The target is an energy transducer of the TonB family from Hyphomicrobiales, possibly a single domain of the protein. The site spans a strand edge, an adjoining helical surface and a proline-rich loop, and the binder is a nanobody.

Target sequence: MAHLERRKRYPPSAQSRGERGVAYVRFTIDDRGNVLSASLARSSGFAELDQEVLALVRRASPVPAPPAGANRAITAPVRFSSQ

Starting nanobody: EVQLQASGGGLVQAGGSLRLSCAASGRTFSDYVMAWFRQAPGKEREFVTAITPDGDFTSYTDSVKGRFTISRDNAKNTVYLEMNSLKPEDTAVYYCATSTSDVFALYYFAKYYDYWGQGTQVTVSS

All structures and effects described here are computed predictions of the interface, not measurements. Numbering runs sequentially along each chain, without an antibody scheme, and residues belong to the binder unless marked as the target's.

In the starting model, CDR3 pairs with the target strand at Pro77 and Arg79, while CDR2 lies over target Tyr24 and Arg42. Each variant is made from the baseline, the best design so far.

## Variant 1: Ser101Ile and Asp102Ile

In CDR3, Ser101 hydrogen-bonds to target Glu5. Asp102 also lies near that acid, but forms salt bridges with target Lys8 and Arg79. Replacing both with isoleucine is predicted to impair binding severely. No reliable pose emerges, plausibly because hydrocarbon cannot satisfy this charged patch, though the two mutations cannot be separated.

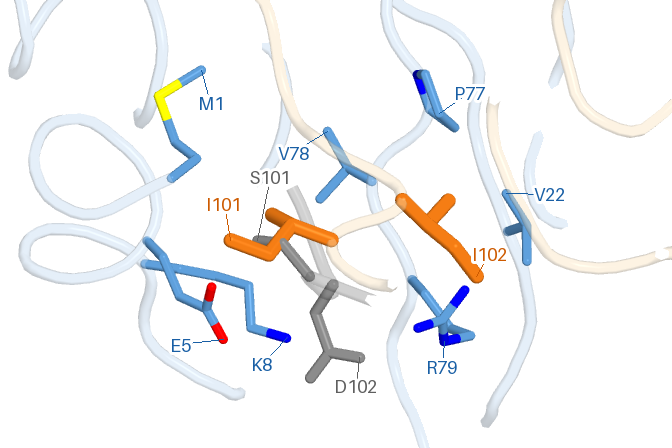
Ser101Ile and Asp102Ile laid onto the earlier pose, with old side chains gray, new ones orange and target residues, including Glu5, Lys8 and Arg79, blue. The close-ups each come from a single predicted structure, whose polar contacts are dashed; a bond that most other predictions lack is treated as absent in the text.

## Variant 2: Tyr32His and Leu106Val

Tyr32 in CDR1 has no consistent target contact, while Leu106 in CDR3 rests against target Met1, Val63 and Pro64. The predicted effect is strongly unfavorable. The nanobody cannot be placed with confidence. Valine may fall short of the hydrophobic surface, or Tyr32 may support the binding loops.

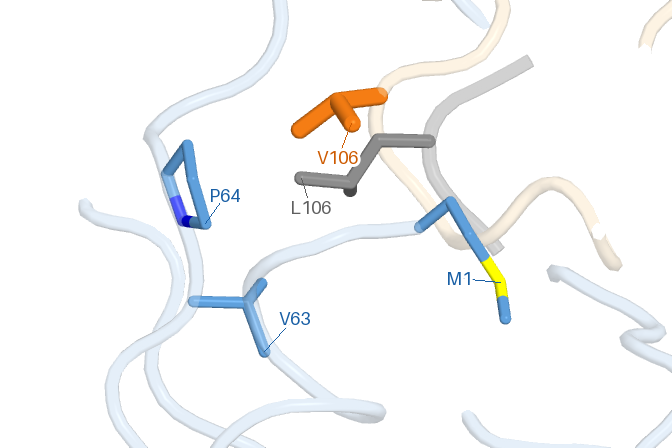
Leu106Val beside target Met1, Val63 and Pro64.

## Variant 3: Asp54Tyr

Asp54 in CDR2 forms a salt bridge with target Arg42. When tyrosine is introduced here, predicted binding declines. The ring finds no steady partner, so the variant seems to trade a charge pair for bulk it cannot use.

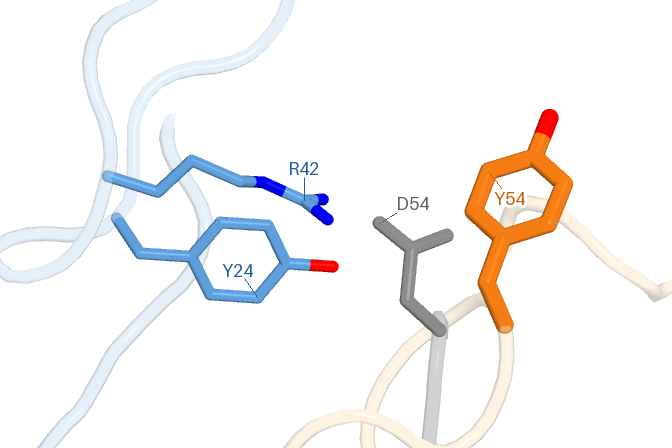
Asp54Tyr with target Tyr24 and Arg42.

## Variant 4: Ser59Val

Ser59 in CDR2 only grazes target Asn71. Valine appears to impair binding in the model. It does sit more fully against that asparagine, but a nonpolar group may be a poor neighbor for the amide.

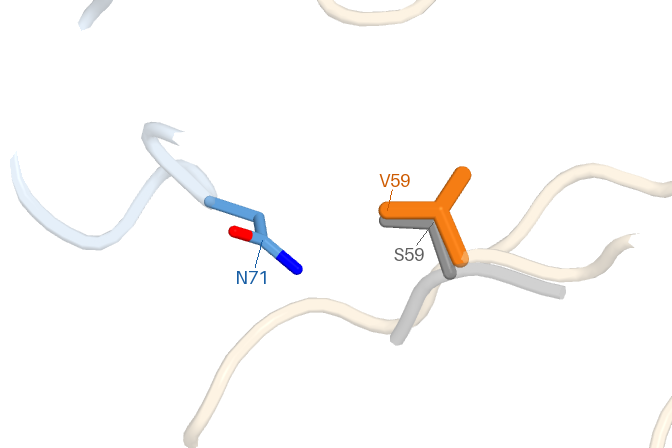
Ser59Val beside target Asn71.

## Variant 5: Phe57Val and Tyr108Asp

Phe57 in CDR2 covers target Tyr24, Ala41 and Thr75, and Tyr108 in CDR3 lies against target Pro66, Pro67, Ala70 and Ile74. The computed effect of the pair is very unfavorable. No convincing complex forms. Either lost ring could matter, and placing a carboxylate on the nonpolar loop is probably costly.

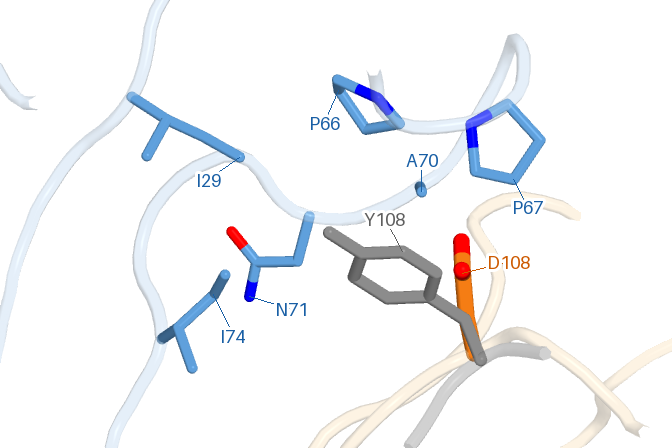
Tyr108Asp laid onto the earlier pose, near target Pro66, Pro67, Ala70 and Ile74.

## Variant 6: Leu106Ile

Leu106, which touches target Met1, Val63 and Pro64, now changes alone. With isoleucine in its place, predicted binding falls sharply, and the pose becomes uncertain. Since the two residues are isomers, shape is the likely issue: isoleucine, like valine, branches next to the backbone.

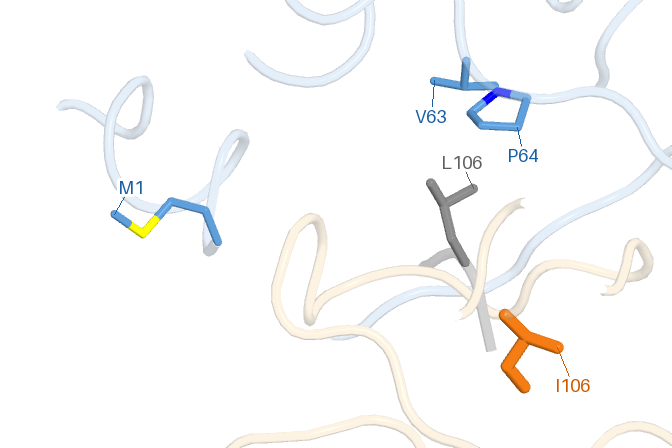
Leu106Ile with target Met1, Val63 and Pro64.

## Variant 7: Phe104Asn

Phe104 in CDR3 makes a main-chain hydrogen bond with target Pro77. Asparagine is predicted to improve binding, and this variant becomes the baseline. Asn104 only brushes that proline, while Leu106 gains contact with target His3 and Leu4. Asp102 loses its salt bridge to target Arg79, and Val103 its contact with target Lys8. Removing the ring may let the loop resettle, but the contacts do not clearly explain the gain.

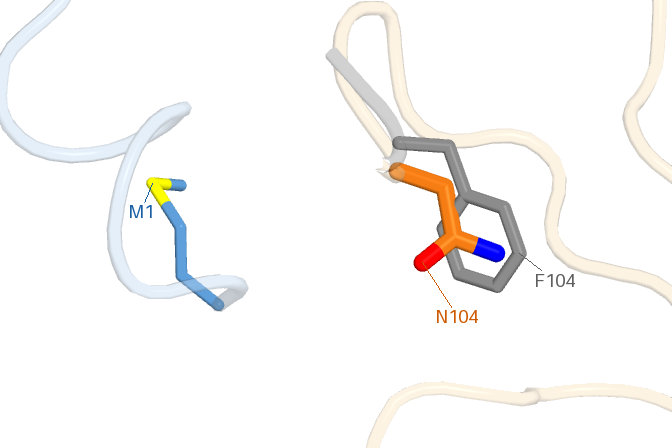
Phe104Asn near target Met1.

## Variant 8: Asp31Pro and Leu106Ser

Asp31 in CDR1 lies against target Arg79 and hydrogen-bonds to it through the backbone. Leu106 now meets target His3, Leu4, Val63 and Pro64. Together the mutations are strongly unfavorable for predicted binding, leaving no dependable pose. Serine probably gives up needed hydrophobic packing, and proline may also distort CDR1.

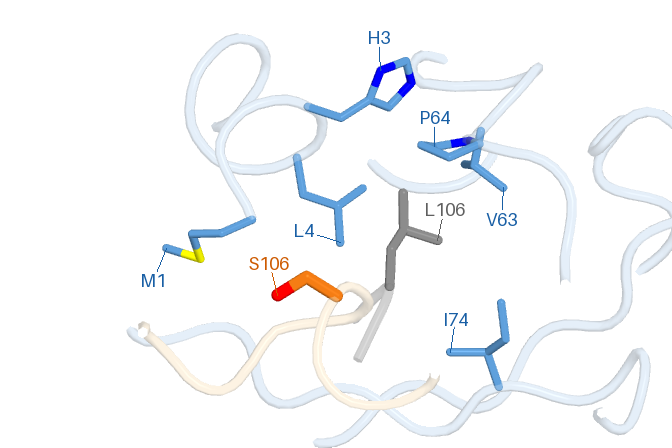
Leu106Ser among target His3, Leu4, Val63 and Pro64.

## Variant 9: Asp31Glu and Asp102Glu

Both aspartates contact target Arg79, and Asp102 pairs with target Lys8 while sitting close to target Glu5. When both are lengthened to glutamate, predicted binding holds about steady, and the baseline is kept. The arginine and lysine contacts persist, while Glu102 escapes the like charge and hydrogen-bonds to target Ser81. This patch seems to tolerate longer acids without rewarding them.

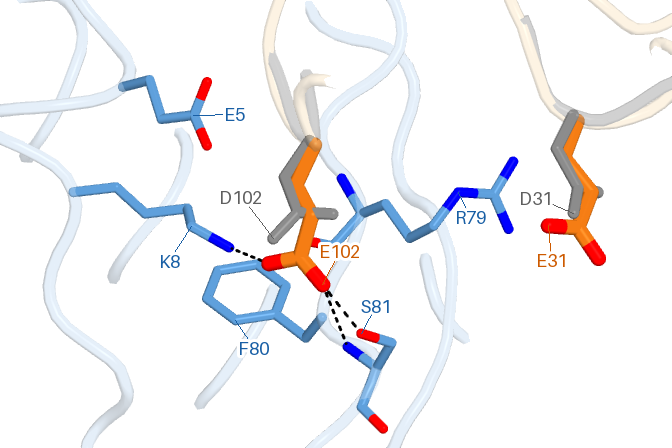
Asp31Glu and Asp102Glu with target Glu5, Lys8, Arg79 and Ser81.

## Variant 10: Tyr107Asp

Tyr107 in CDR3 leans on target Ile74. Aspartate appears to impair modelled binding greatly. No pose is well supported, presumably because a short, charged side chain cannot replace a ring on a hydrophobic surface.

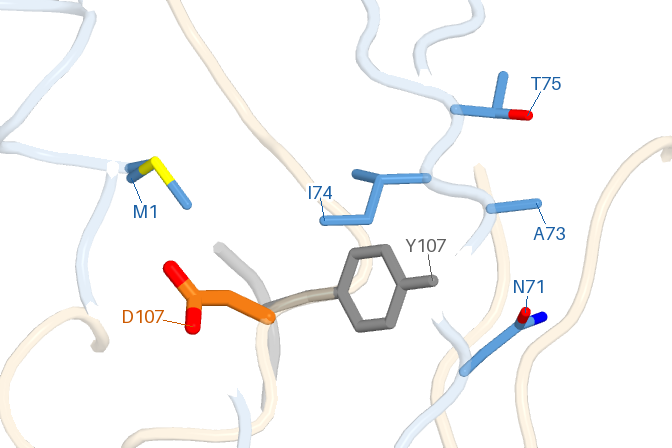
Tyr107Asp near target Ala73, Ile74 and Thr75.

## Variant 11: Val33Ile and Asn104Phe

Val33 in CDR1 sits against target Pro77, which Asn104 only skims. Enlarging the first and reverting the second has an unfavorable predicted effect. Ile33 loses steady contact, Phe104 makes only glancing contact with target Ala76 and Pro77, and Leu106 leaves target Leu4. This fits the earlier preference for Asn104, although Ile33 may contribute.

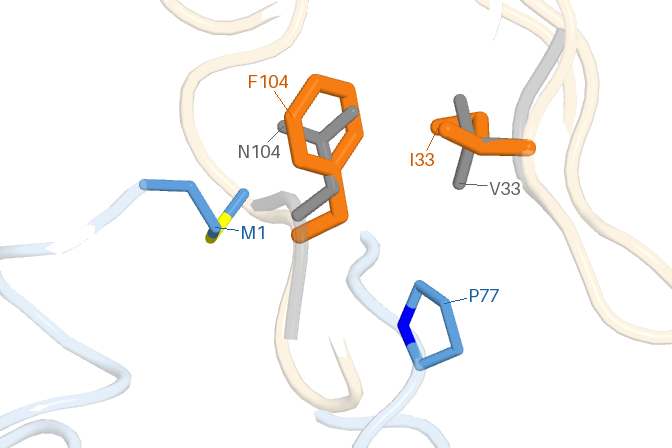
Val33Ile and Asn104Phe with target Met1 and Pro77.

## Variant 12: Val103Met

Val103 in CDR3 fits between target Leu4 and Glu5 on the helix and target Val78 on the strand. When methionine is introduced, computed binding drops steeply. It keeps target Leu4 and Val78 and reaches target Leu56, but loses the glutamate contact. The space probably suits a compact side chain better than a long, flexible one.

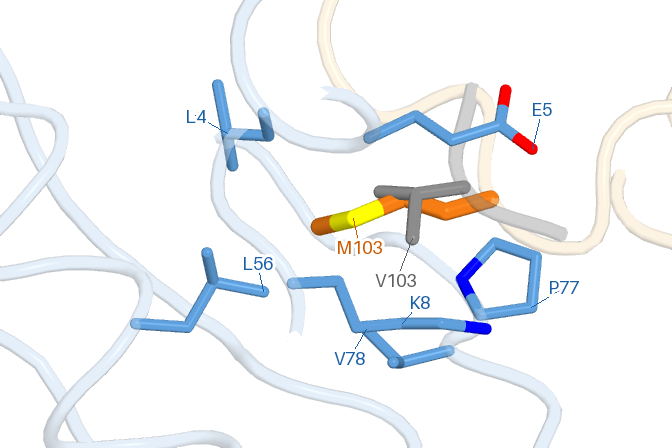
Val103Met among target Leu4, Glu5, Leu56 and Val78.

## Variant 13: Pro53Glu and Ala105Val

Pro53 in CDR2 touches target Pro77, and Ala105 in CDR3 touches target Phe27. These mutations are predicted to impair binding badly. Yet Glu53 gains a hydrogen bond to target Tyr24 and a salt bridge to target Arg79, and Val105 adds target Leu4 and Ala76. The contacts do not explain the loss; crowding at 105 or lost rigidity at 53 might.

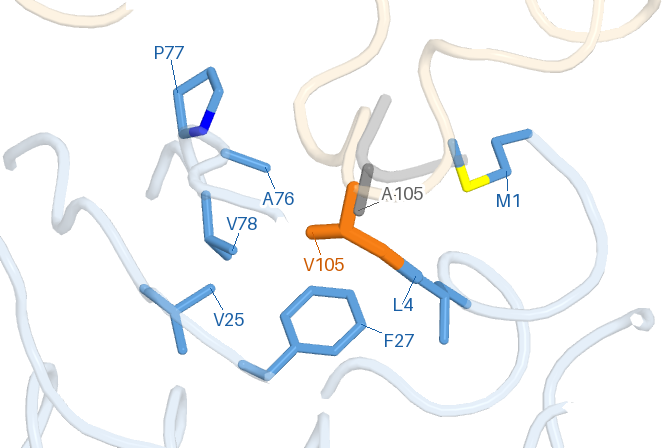
Ala105Val with target Leu4, Phe27 and Ala76.

## Variant 14: Tyr107His

Here the ring of Tyr107, which covers target Ile74, is exchanged for an imidazole. The predicted effect is heavily unfavorable, with no trustworthy pose. Taken with the aspartate result, this suggests that the position needs a larger, more hydrophobic face than either replacement offers.

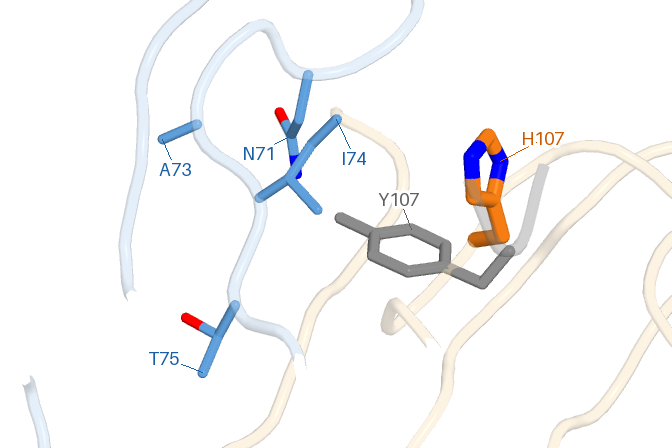
Tyr107His near target Asn71, Ala73, Ile74 and Thr75.

## Variant 15: Asp54Gly and Tyr108Phe

Asp54 touches target Tyr24 and pairs with target Arg42, while Tyr108 lies on target Pro66, Pro67, Ala70 and Ile74. When both mutations enter the baseline, predicted binding improves, and both are carried forward. Gly54 has no steady contact, and Phe108 keeps the same partners. Glycine may ease the CDR2 turn, or phenylalanine may better suit the nonpolar patch, but neither is isolated. The salt bridge from position 54 is dispensable in this combination, hinting that bulk contributed to the Asp54Tyr result.

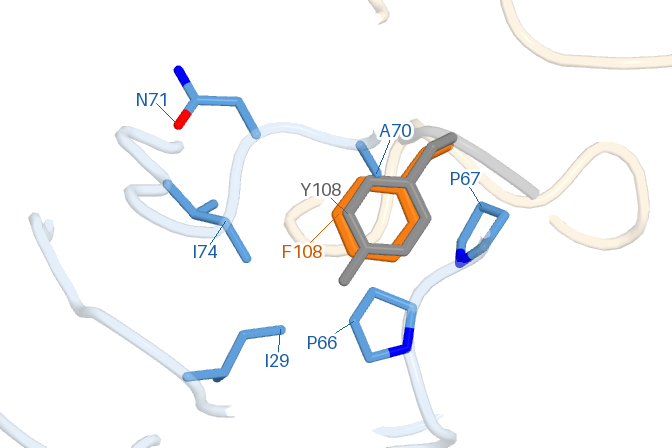
Tyr108Phe against target Pro66, Pro67, Ala70 and Ile74.

## Variant 16: Leu106Trp and Tyr107Trp

Leu106 contacts target His3, Leu4 and Val63, and Tyr107 contacts target Ile74. Tryptophan at both positions appears to impair predicted binding severely. The model finds no secure placement. Adjacent indoles may overfill the site, though either alone could be responsible.

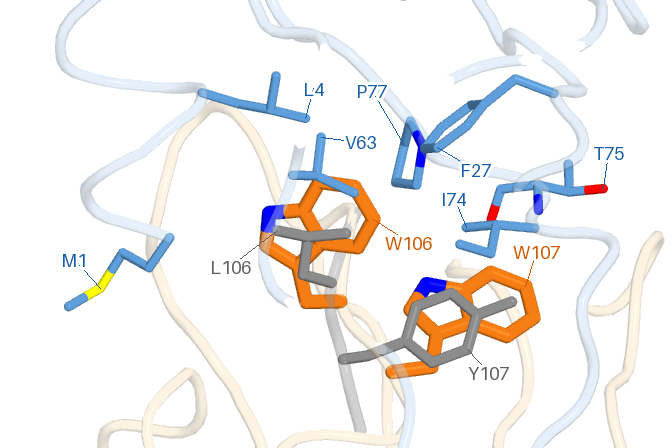
Leu106Trp and Tyr107Trp with target Leu4, Phe27, Val63 and Ile74.

## What the target favors

The best design is variant 15, carrying Asp54Gly, Phe104Asn and Tyr108Phe. It is predicted to bind better than the starting nanobody, with moderate confidence in its interface.

Final nanobody: EVQLQASGGGLVQAGGSLRLSCAASGRTFSDYVMAWFRQAPGKEREFVTAITPGGDFTSYTDSVKGRFTISRDNAKNTVYLEMNSLKPEDTAVYYCATSTSDVNALYFFAKYYDYWGQGTQVTVSS

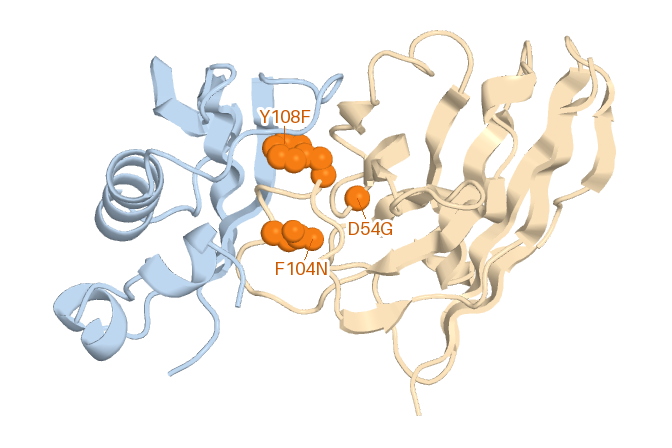
The whole final complex, with the target pale blue, the binder pale orange and the side chains that differ from the start as orange spheres.

The predictions favor a closely fitted, hydrophobic CDR3: compact Val103 between helix and strand, Leu106 against target Leu4 and Val63, Tyr107 over target Ile74, and an aromatic ring at 108 on the proline-rich loop. Small Ala105 against target Phe27 also seems worth keeping, as do Val33 and Pro53 on target Pro77 and Phe57 on target Tyr24. Those positions, like 108, change only in paired mutations, so the evidence is less direct.

At the polar edge, the models favor retaining Ser101 for target Glu5 and an acid of either length at 102 for target Lys8 and Arg79. Asp56 supplies the salt bridge to target Arg42, position 54 can be glycine alongside Phe108, and asparagine is preferred to phenylalanine at 104.

The predictions argue against reshaping Leu106, placing smaller polar residues at 107, and introducing methionine at 103, tyrosine at 54 or valine at 59. On this surface, preserving side-chain fit appears to matter more than adding contacts.